Antibody substitutions against the RNA-binding protein KhpA

Our target was KhpA from Desulfobacula phenolica: MAPPLIRRNEFGMKTITKKIVQVLVDEPELVCVTEICGKNISILELQVSKSDVGKVIGKQGRTANALRIILSAVSAKAKKRVVLEIID

Our starting binder was this antibody Fv: VH: EVQLVESGGGLVQPGGSLRLSCAASGFIFSRYQIHWVRQAPGKGLEWVAYIIIYFGKAYYADSVKGRFTISADTSKNTAYLQMNSLRAEDTAVYYCARGRTGALNPGTANDYWGQGTLVTVSS VL: DIQMTQSPSSLSASVGDRVTITCRASQSIDYDLAWYQQKPGKAPKLLIYSNFILQSGVPSRFSGSRSGTDFTLTISSLQPEDFATYYCQQDYAVPPTFGQGTKVEIK

A model of the two together, with the target as the first chain:
């Protein structure tokens, strides 16, 4: 059963990252996003199947950079910096 | 039927080492996480570590970082907790528990638990 | 670390009572909250995950709700088998921290 309707600003950074990446990859069930809480910075560690790493990074890193820009914009509301790390 | 069975607990002196095992059955082991959660006598639950088995990626509580190592052997469907430099405050029942992965939700809630194994650190 | 503050630490109730237990997160955890039941000498048992979803085999008298960072476990009609200690856990961020527990005792 899906969660009830929630307000726009209640989506977490993990959820947004996971949803975007799941659309980009061939094995969406293997997308794993882990948030590690620091004092002033949270780290999002993203893991995907070996065959999907290239799809997330993109040519010259352009896809990963676009994802980081989106996450930076979303995190401004949270008053907390979030750094995306793609674990290969 | 999903089962997790811990073993390897016992009495050990401060500074000593102990290796716990968590034998898993009834599910595709590599698709899950295995957590270790401990409970000191008369106290609440404290998360210790987990491993994302498929990726071999481990995370640790600050209280055990550098002293404990979680690992998994997919050929034996078994996870391990190597505990070094043990202290009196490590005395607890240690549970292994399965974490949810690959679901639509990003959580790691522990849906199946073993029976626990007692570790006593005492002179 | 995200602190989970559980209240009350204990309560006394009678069979048939409506029981509520509250867990407050020190920061936003989305809906990534689980509730566990533990009886003496036994392992914890998952009741609810993702705040709203009952684990398979858990009776419908258990439910979870959220208001901001305040999460509530409700037992609509307490049964004899529900006398136990209850823990919340956030599984949003590492470390996935537990609340200190709430002991539900027979009045």
């Amino acid at each position: 059963m899906a969660p009830p309707l929630i307000r726009r600003n209640e989506f977490g950074m993990k959820t947004i990252t996971k949803k975007i990446v799941q659309v980009l990859v061939d094995e969406p069930e293997l997308v794993c996003v882990t948030e590690i809480c620091g004092k002033n910075i949270s780290i999002l560690e993203l893991q995907v199947s070996k065959s999907d790493v290239g799809k997330v990074i993109g040519k010259q890193g352009r896809t990963a950079n676009a994802l980081r820009i989106i996450l930076s914009a979303v995190s401004a509301k949270a008053k907390k910096r979030v750094v995306l790390e793609i674990i290969d | 039927e999903v089962q997790l069975v811990e073993s390897g607990g016992g009495l050990v002196q401060p500074g000593g080492s102990l290796r716990l095992s968590c034998a898993a059955s009834g599910f595709i082991f590599s698709r899950y996480q295995i957590h270790w959660v401990r409970q000191a006598p008369g106290k609440g639950l404290e998360w210790v570590a987990y491993i994302i088995i498929y990726f071999g990626k481990a995370y640790y509580a600050d209280s055990v970082k550098g002293r404990f190592t979680i690992s998994a052997d997919t050929s034996k469907n078994t996870a391990y907790l190597q505990m070094n430099s043990l202290r009196a405050e490590d005395t607890a029942v240690y549970y292994c528990a399965r974490g949810r992965t690959g679901a639509l939700n990003p959580g790691t809630a522990n849906d199946y638990w073993g029976q626990g194994t007692l570790v006593t650190v005492s002179s | 670390d995200i602190q989970m503050t559980q209240s009350p630490s204990s309560l006394s109730a009678s069979v048939g009572d409506r029981v509520t237990i509250t867990c407050r997160a020190s920061q936003s955890i989305d809906y990534d909250l689980a509730w566990y039941q533990q009886k003496p000498g036994k392992a914890p048992k998952l009741l609810i995950y993702s705040n709203f979803i009952l684990q398979s085999g858990v009776p419908s008298r258990f439910s979870g709700s959220r208001s901001g960072t305040d999460f509530t476990l409700t037992i609509s009609s307490l049964q004899p088998e529900d006398f136990a200690t209850y823990y919340c856990q956030q599984d949003y961020a590492v470390p996935p921290t537990f609340g200190q527990g709430t002991k539900v005792e027979i009045k």

Structures and outcomes alike were computed rather than measured, so take every binding effect as a prediction. H: and L: mark the heavy and light chains, target residues have no prefix, and numbering is sequential along each chain.

At the starting site, CDR-H2 lay across the target's strands, around C32, T34, E45 and Q47. CDR-L3 paired with the backbone of E35 and reached the helical K14, while CDR-L1 met the loop around E10. Each mutant was built from, and compared with, the best design so far, which we'll call the parent sequence.

1. We began with H:I52->A, at an isoleucine that rested against C32. The computed call was that binding was sharply down. Alanine made no lasting contact, and H:K57 let go of Q47. The branched side chain probably filled a space that a methyl group could not.

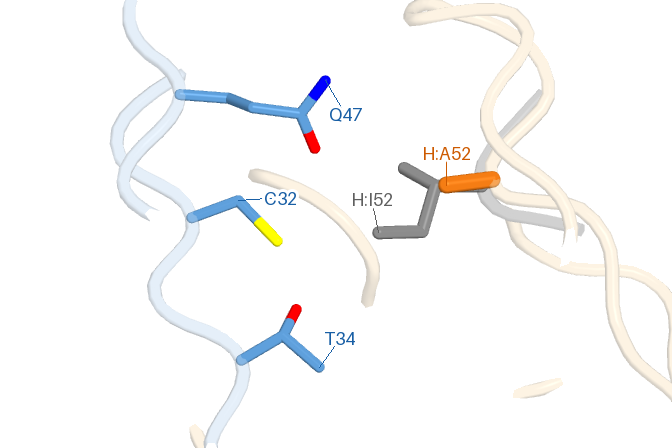
H:I52->A near C32, T34 and Q47, with the old side chain gray, the new one orange and target residues blue. These views use one predicted model apiece and draw its polar contacts as dashes; the text goes by what most predictions agree on, which may be fewer bonds.

2. Next came H:Y59->I + H:N105->I + L:D30->V. H:Y59 lay against T34 and I36 and hydrogen-bonded to E45, H:N105 grazed K18, and L:D30 bonded to T15 and the G12 backbone. Assuming these substitutions, the complex was expected to be far less stable. No reliable binding arrangement emerged, so there were no new contacts to explain the loss.

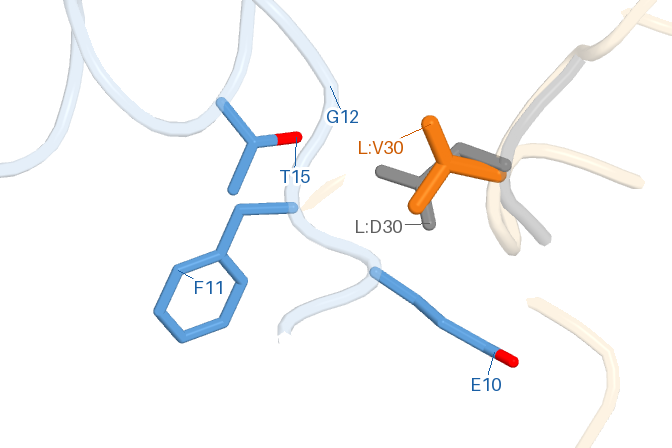
L:D30->V beside E10, F11, G12 and T15.

3. In H:L104->G + H:P106->N + L:D30->Y, the old heavy-chain residues only brushed the helix around K18, while the aspartate bonded to G12 and T15. According to the prediction, this mutant was better at holding the target, and it became the parent sequence. L:Y30 spread over E10, F11 and G12, while the heavy-chain contacts stayed faint. A broad ring may have suited that loop better than an acid near E10, though it was not tested alone.

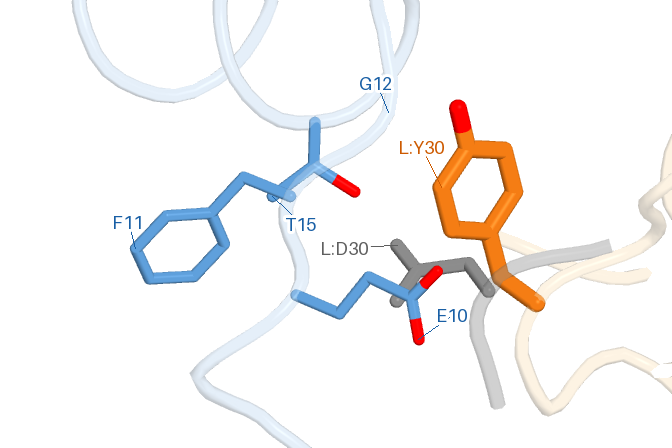
L:D30->Y beside E10, F11, G12 and T15.

4. L:A93->Y replaced an alanine that touched E35. The mutant was predicted to gain affinity, and we carried it forward. The tyrosine lay against E35 and C37 and hydrogen-bonded to K80. Its neighbor L:Y92 gained contacts from G12 through K14, although L:D32 lost its salt bridge to K14. Tyrosine apparently offered both a ring to cover the strand and a hydroxyl to reach the lysine.

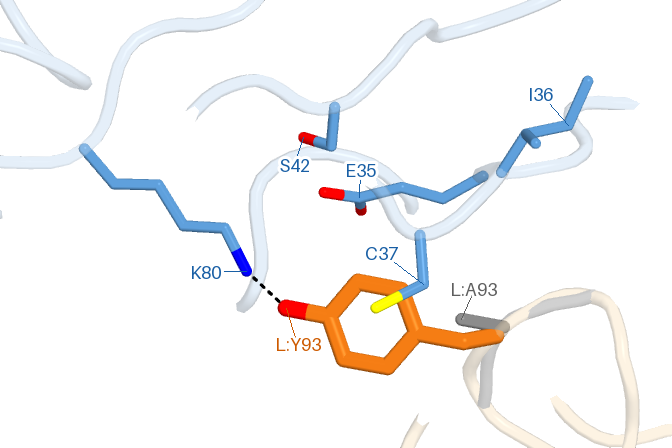
L:A93->Y among E35, C37 and K80.

5. Then came L:F52->L + L:Y92->I + L:Y93->P. L:F52 touched I6, L:Y92 engaged G12 through K14 as well as E35, and L:Y93 met E35, C37 and K80. When these were introduced, the modelled complex was much weaker. L:L52 touched P4, L:I92 kept only packing against K14, and L:P93 hardly reached the strand. Losing the tyrosines' rings and hydrogen bonds was the likeliest cause.

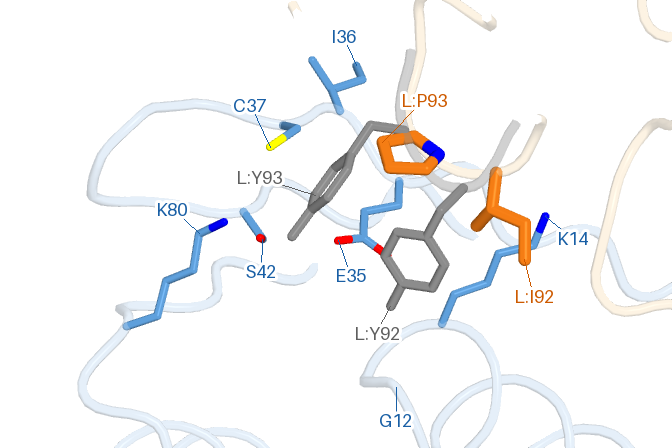
L:Y92->I + L:Y93->P near K14, E35, C37 and K80.

6. In H:R31->W + L:Q27->Y + L:Y30->S, the arginine had skimmed L30 of the target, the glutamine had bonded to K80, and the tyrosine had covered E10 through G12. Seemingly, this mutant's predicted affinity was far lower than the parent's. H:W31 found no stable partner, L:Y27 met A78 and K80, and L:S30 bonded only to the E10 backbone. The lost loop packing may have mattered, as may the lost hydrogen bonds to K80, including that from L:Y93.

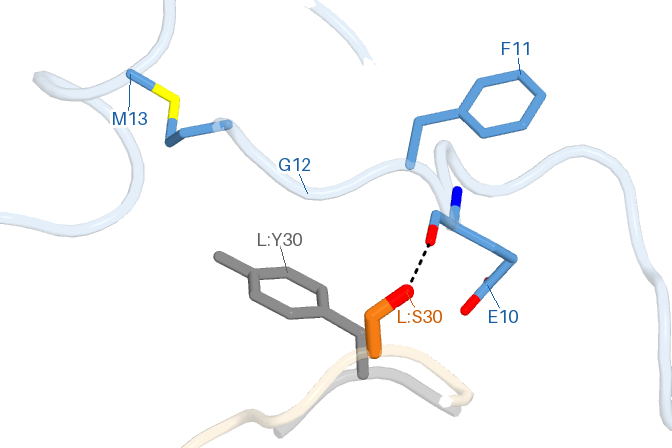
L:Y30->S beside E10, F11, G12 and M13.

7. We turned to H:K57->R + H:G104->H + L:F52->D. The lysine paired with E45 and touched Q47, the glycine grazed K18, and the phenylalanine rested on I6. Here the computed call was that binding was up, making this the parent sequence. H:R57 kept the lysine's contacts and added I87, L:D52 formed a salt bridge with R8, and H:H104 had no consistent partner. L:Y31 and L:S50 also engaged R8. Arginine's longer reach and the new charge pair were both plausible contributors.

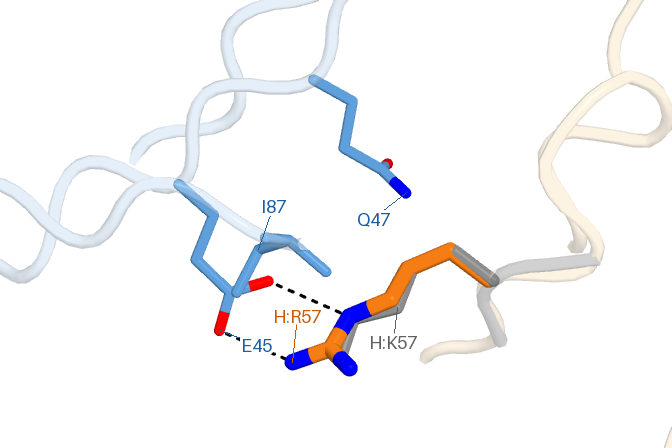
H:K57->R with E45, Q47 and I87.

8. H:N106->Q lengthened a residue that by now lay against K14 and K18 and hydrogen-bonded to K14 and T15. Assuming this substitution, the complex was expected to be about as stable as before, and the parent sequence stayed. Glutamine held no steady contact, suggesting that the asparagine's contacts added little overall.

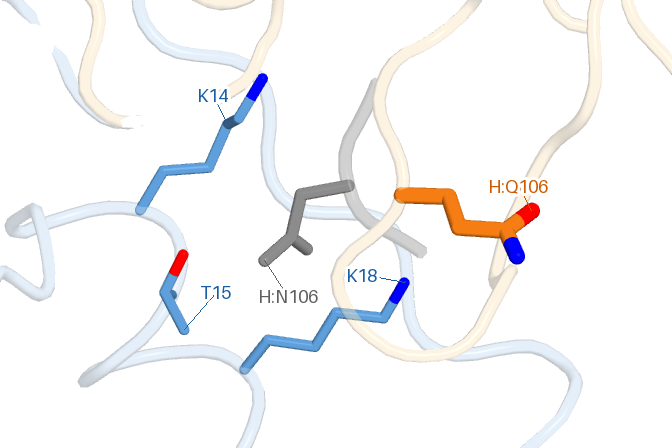
H:N106->Q near K14, T15 and K18.

9. In H:F55->W + H:N105->D + L:Y93->A, the phenylalanine had covered C32, Q47 and V48, the asparagine's backbone had bonded to K18, and the tyrosine had reached across C37 to K80. According to the prediction, this binder was worse at holding the target. H:W55 traded C32 for S49, H:D105 kept the backbone bond, and L:A93 lost K80. Undoing the earlier tyrosine substitution probably explained at least part of the decline.

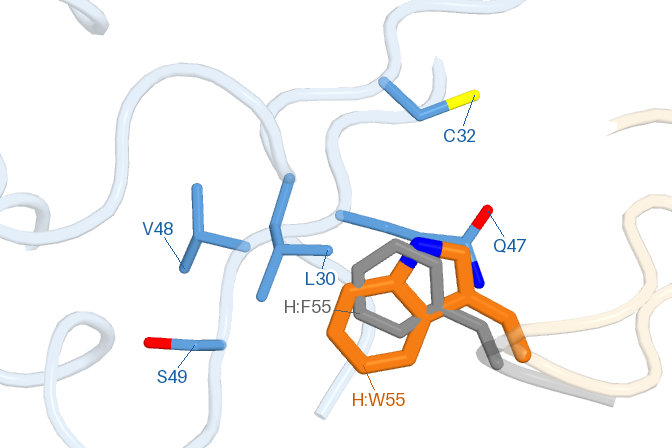
H:F55->W among C32, Q47, V48 and S49.

10. H:Y54->L replaced a ring that leaned on the target's L30. The mutant was predicted to keep roughly the affinity of the parent sequence, and was not adopted. Leucine touched the same residue, so this nonpolar contact apparently did not require an aromatic ring.

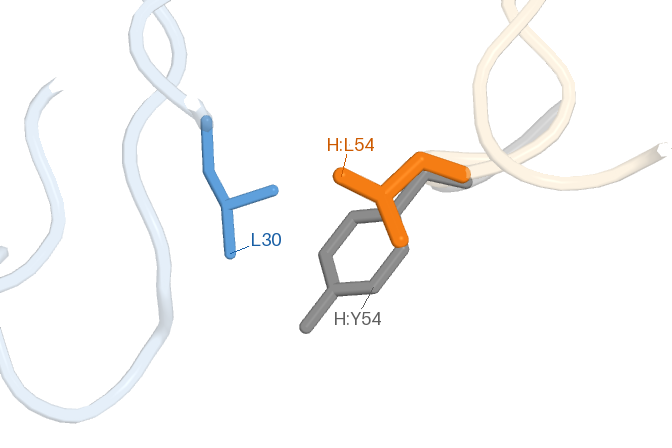
H:Y54->L beside the target's L30.

11. Next was L:Y30->I + L:S50->L + L:D52->E. The tyrosine covered the E10 loop, while the serine and aspartate held R8. With these introduced, the modelled complex was far weaker. The binder shifted, placing L:L50 against I41, I43 and V83, L:E52 along G38 through I41, and L:I30 faintly against R81. The new contacts apparently could not make up for the lost loop anchors and reduced heavy-chain packing.

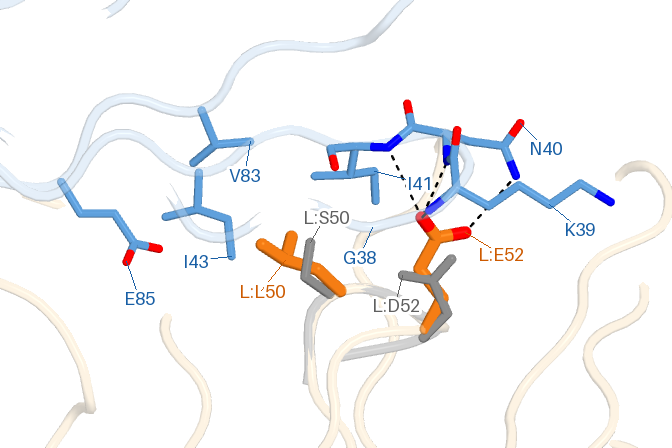
L:D52->E + L:S50->L near K39, N40, I41 and V83, with the parent overlaid on the mutant's pose.

12. In H:Y54->N + H:F55->L + L:S50->D, the old rings had covered the target's L30, C32, Q47 and V48, and the serine had bonded to R8. The mutant's computed affinity appeared lower than the parent's. H:N54 scarcely reached its partner, H:L55 lost V48, and L:D50 kept only a backbone bond to R8, forming no salt bridge. Thinner packing and the missing serine hydroxyl could each have contributed.

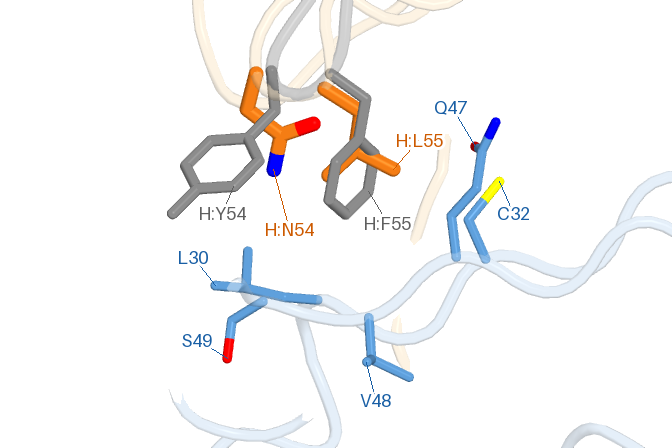
H:F55->L + H:Y54->N near the target's L30, C32, Q47 and V48.

13. Then came H:R57->K + L:Y30->M + L:V94->H. The arginine engaged E45, Q47 and I87, the tyrosine covered E10 through G12, and the valine touched I36 while pairing backbones with E35 and C37. The predicted call was that binding was steeply down. H:K57 lacked the salt bridge, L:M30 missed F11, and L:H94 added T34 but lost the C37 bond. Lysine had made that bridge in earlier parents, so the combination may have unsettled the fit.

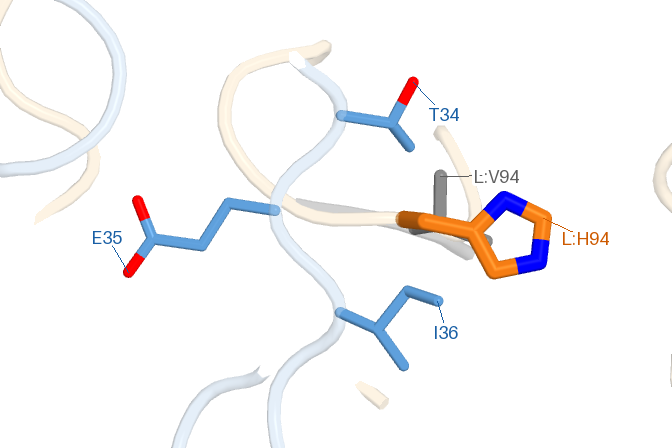
L:V94->H beside T34, E35 and I36.

14. H:F55->V + L:Y30->F + L:Y93->W changed the rings that met C32, Q47 and V48, the E10 loop, and E35, C37 and K80, respectively. Assuming the binder acquired these, the complex was predicted to be much less stable. H:V55 kept only Q47, L:F30 preserved the loop packing, and L:W93 covered more strand but lost K80. The likelier culprits were therefore valine's small size and tryptophan's missing hydroxyl.

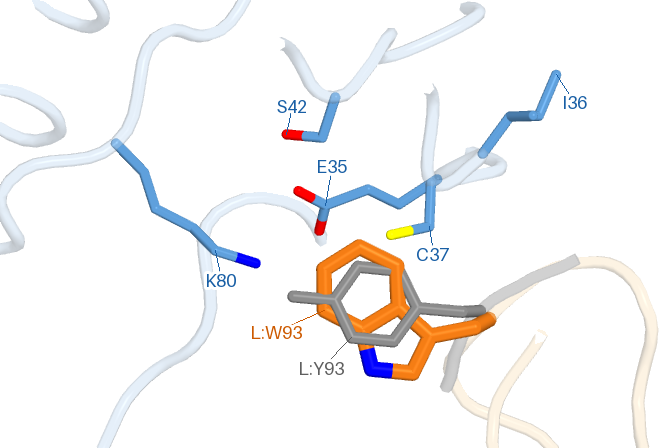
L:Y93->W among E35, I36, C37, S42 and K80.

15. In H:Y50->F + H:R57->F + L:Y93->I, the old residues had respectively grazed T34, paired with E45 and bonded to K80. According to the prediction, this mutant was far worse at holding the target. H:F50 still grazed T34, while H:F57 and L:I93 retained packing but lost the bonds to E45 and K80. Nonpolar contact alone seemed a poor replacement beside these charged residues.

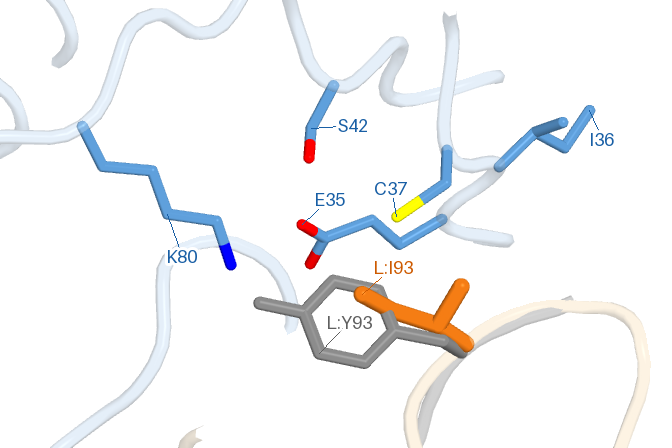
L:Y93->I among E35, I36, C37 and K80.

16. We moved to H:Y50->H + H:Y59->F + H:N106->S. H:Y50 skimmed T34, H:Y59 covered T34 and I36 and bonded to E45, and H:N106 met K14, T15 and K18. The mutant was expected to keep about the same affinity, and the parent sequence stood. H:H50 made no lasting contact, H:F59 kept T34 and I36 but lost E45, and H:S106 preserved the hydrogen bonds. The hydroxyl of H:Y59 thus looked dispensable in this setting.

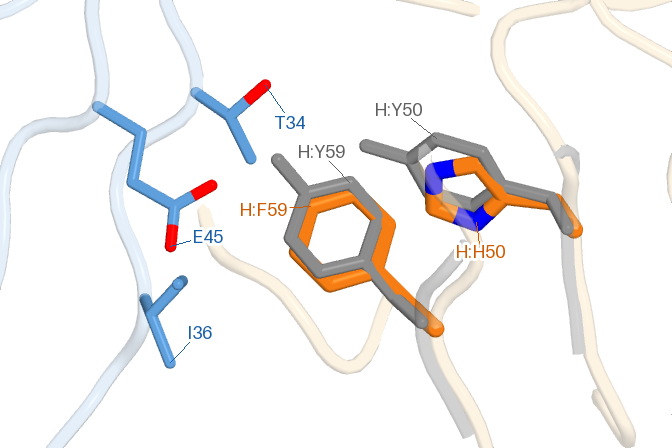
H:Y59->F + H:Y50->H near T34, I36 and E45.

17. H:Y59->A + L:Y30->F + L:Y92->K replaced tyrosines on the T34 strand, on the E10 loop, and between K14 and E35. When these were introduced, the modelled complex was much weaker. H:A59 fell out of contact, while L:F30 kept its packing. L:K92 formed a salt bridge with E35 but lost G12, M13 and packing against K14. The charge pair probably could not repay the loss of the rings at H:59 and L:92.

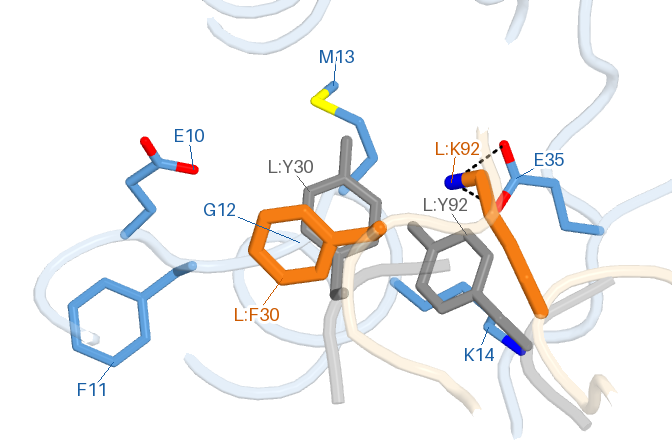
L:Y92->K + L:Y30->F near E10, F11, G12, K14 and E35.

The best design was mutant 7, predicted to bind far better than the start. It carried H:K57->R + H:L104->H + H:P106->N + L:D30->Y + L:F52->D + L:A93->Y.

Its sequence was: VH: EVQLVESGGGLVQPGGSLRLSCAASGFIFSRYQIHWVRQAPGKGLEWVAYIIIYFGRAYYADSVKGRFTISADTSKNTAYLQMNSLRAEDTAVYYCARGRTGAHNNGTANDYWGQGTLVTVSS VL: DIQMTQSPSSLSASVGDRVTITCRASQSIYYDLAWYQQKPGKAPKLLIYSNDILQSGVPSRFSGSRSGTDFTLTISSLQPEDFATYYCQQDYYVPPTFGQGTKVEIK

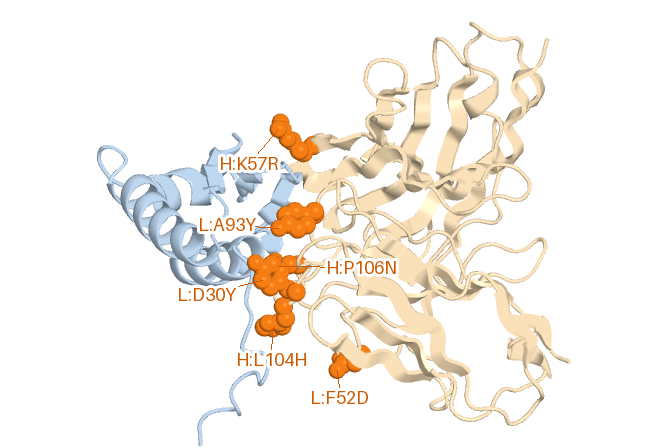
The whole final complex, with the target pale blue, the binder pale orange and side chains that differ from the start as orange spheres.

So what did KhpA want from a binder? Across its strands, the predictions favored substantial nonpolar side chains: isoleucine at H:52 against C32, phenylalanine at H:55, and an aromatic ring at H:59, with arginine at H:57 pairing with E45. In CDR-L3 they favored tyrosine at L:92 spanning K14 and E35, tyrosine at L:93 reaching K80, and valine at L:94 pairing with the strand backbone. At the N-terminal loop they favored a ring at L:30, with serine at L:50 and aspartate at L:52 holding R8. Of these preferences, only those at H:52 and L:93 were isolated by single substitutions, and the rest were inferred from combinations.

H:54 and H:106 tolerated some change. Elsewhere, the predictions argued against shrinking the main packing residues, or giving up the bonds from H:57 to E45 and from L:93 to K80 for nonpolar bulk.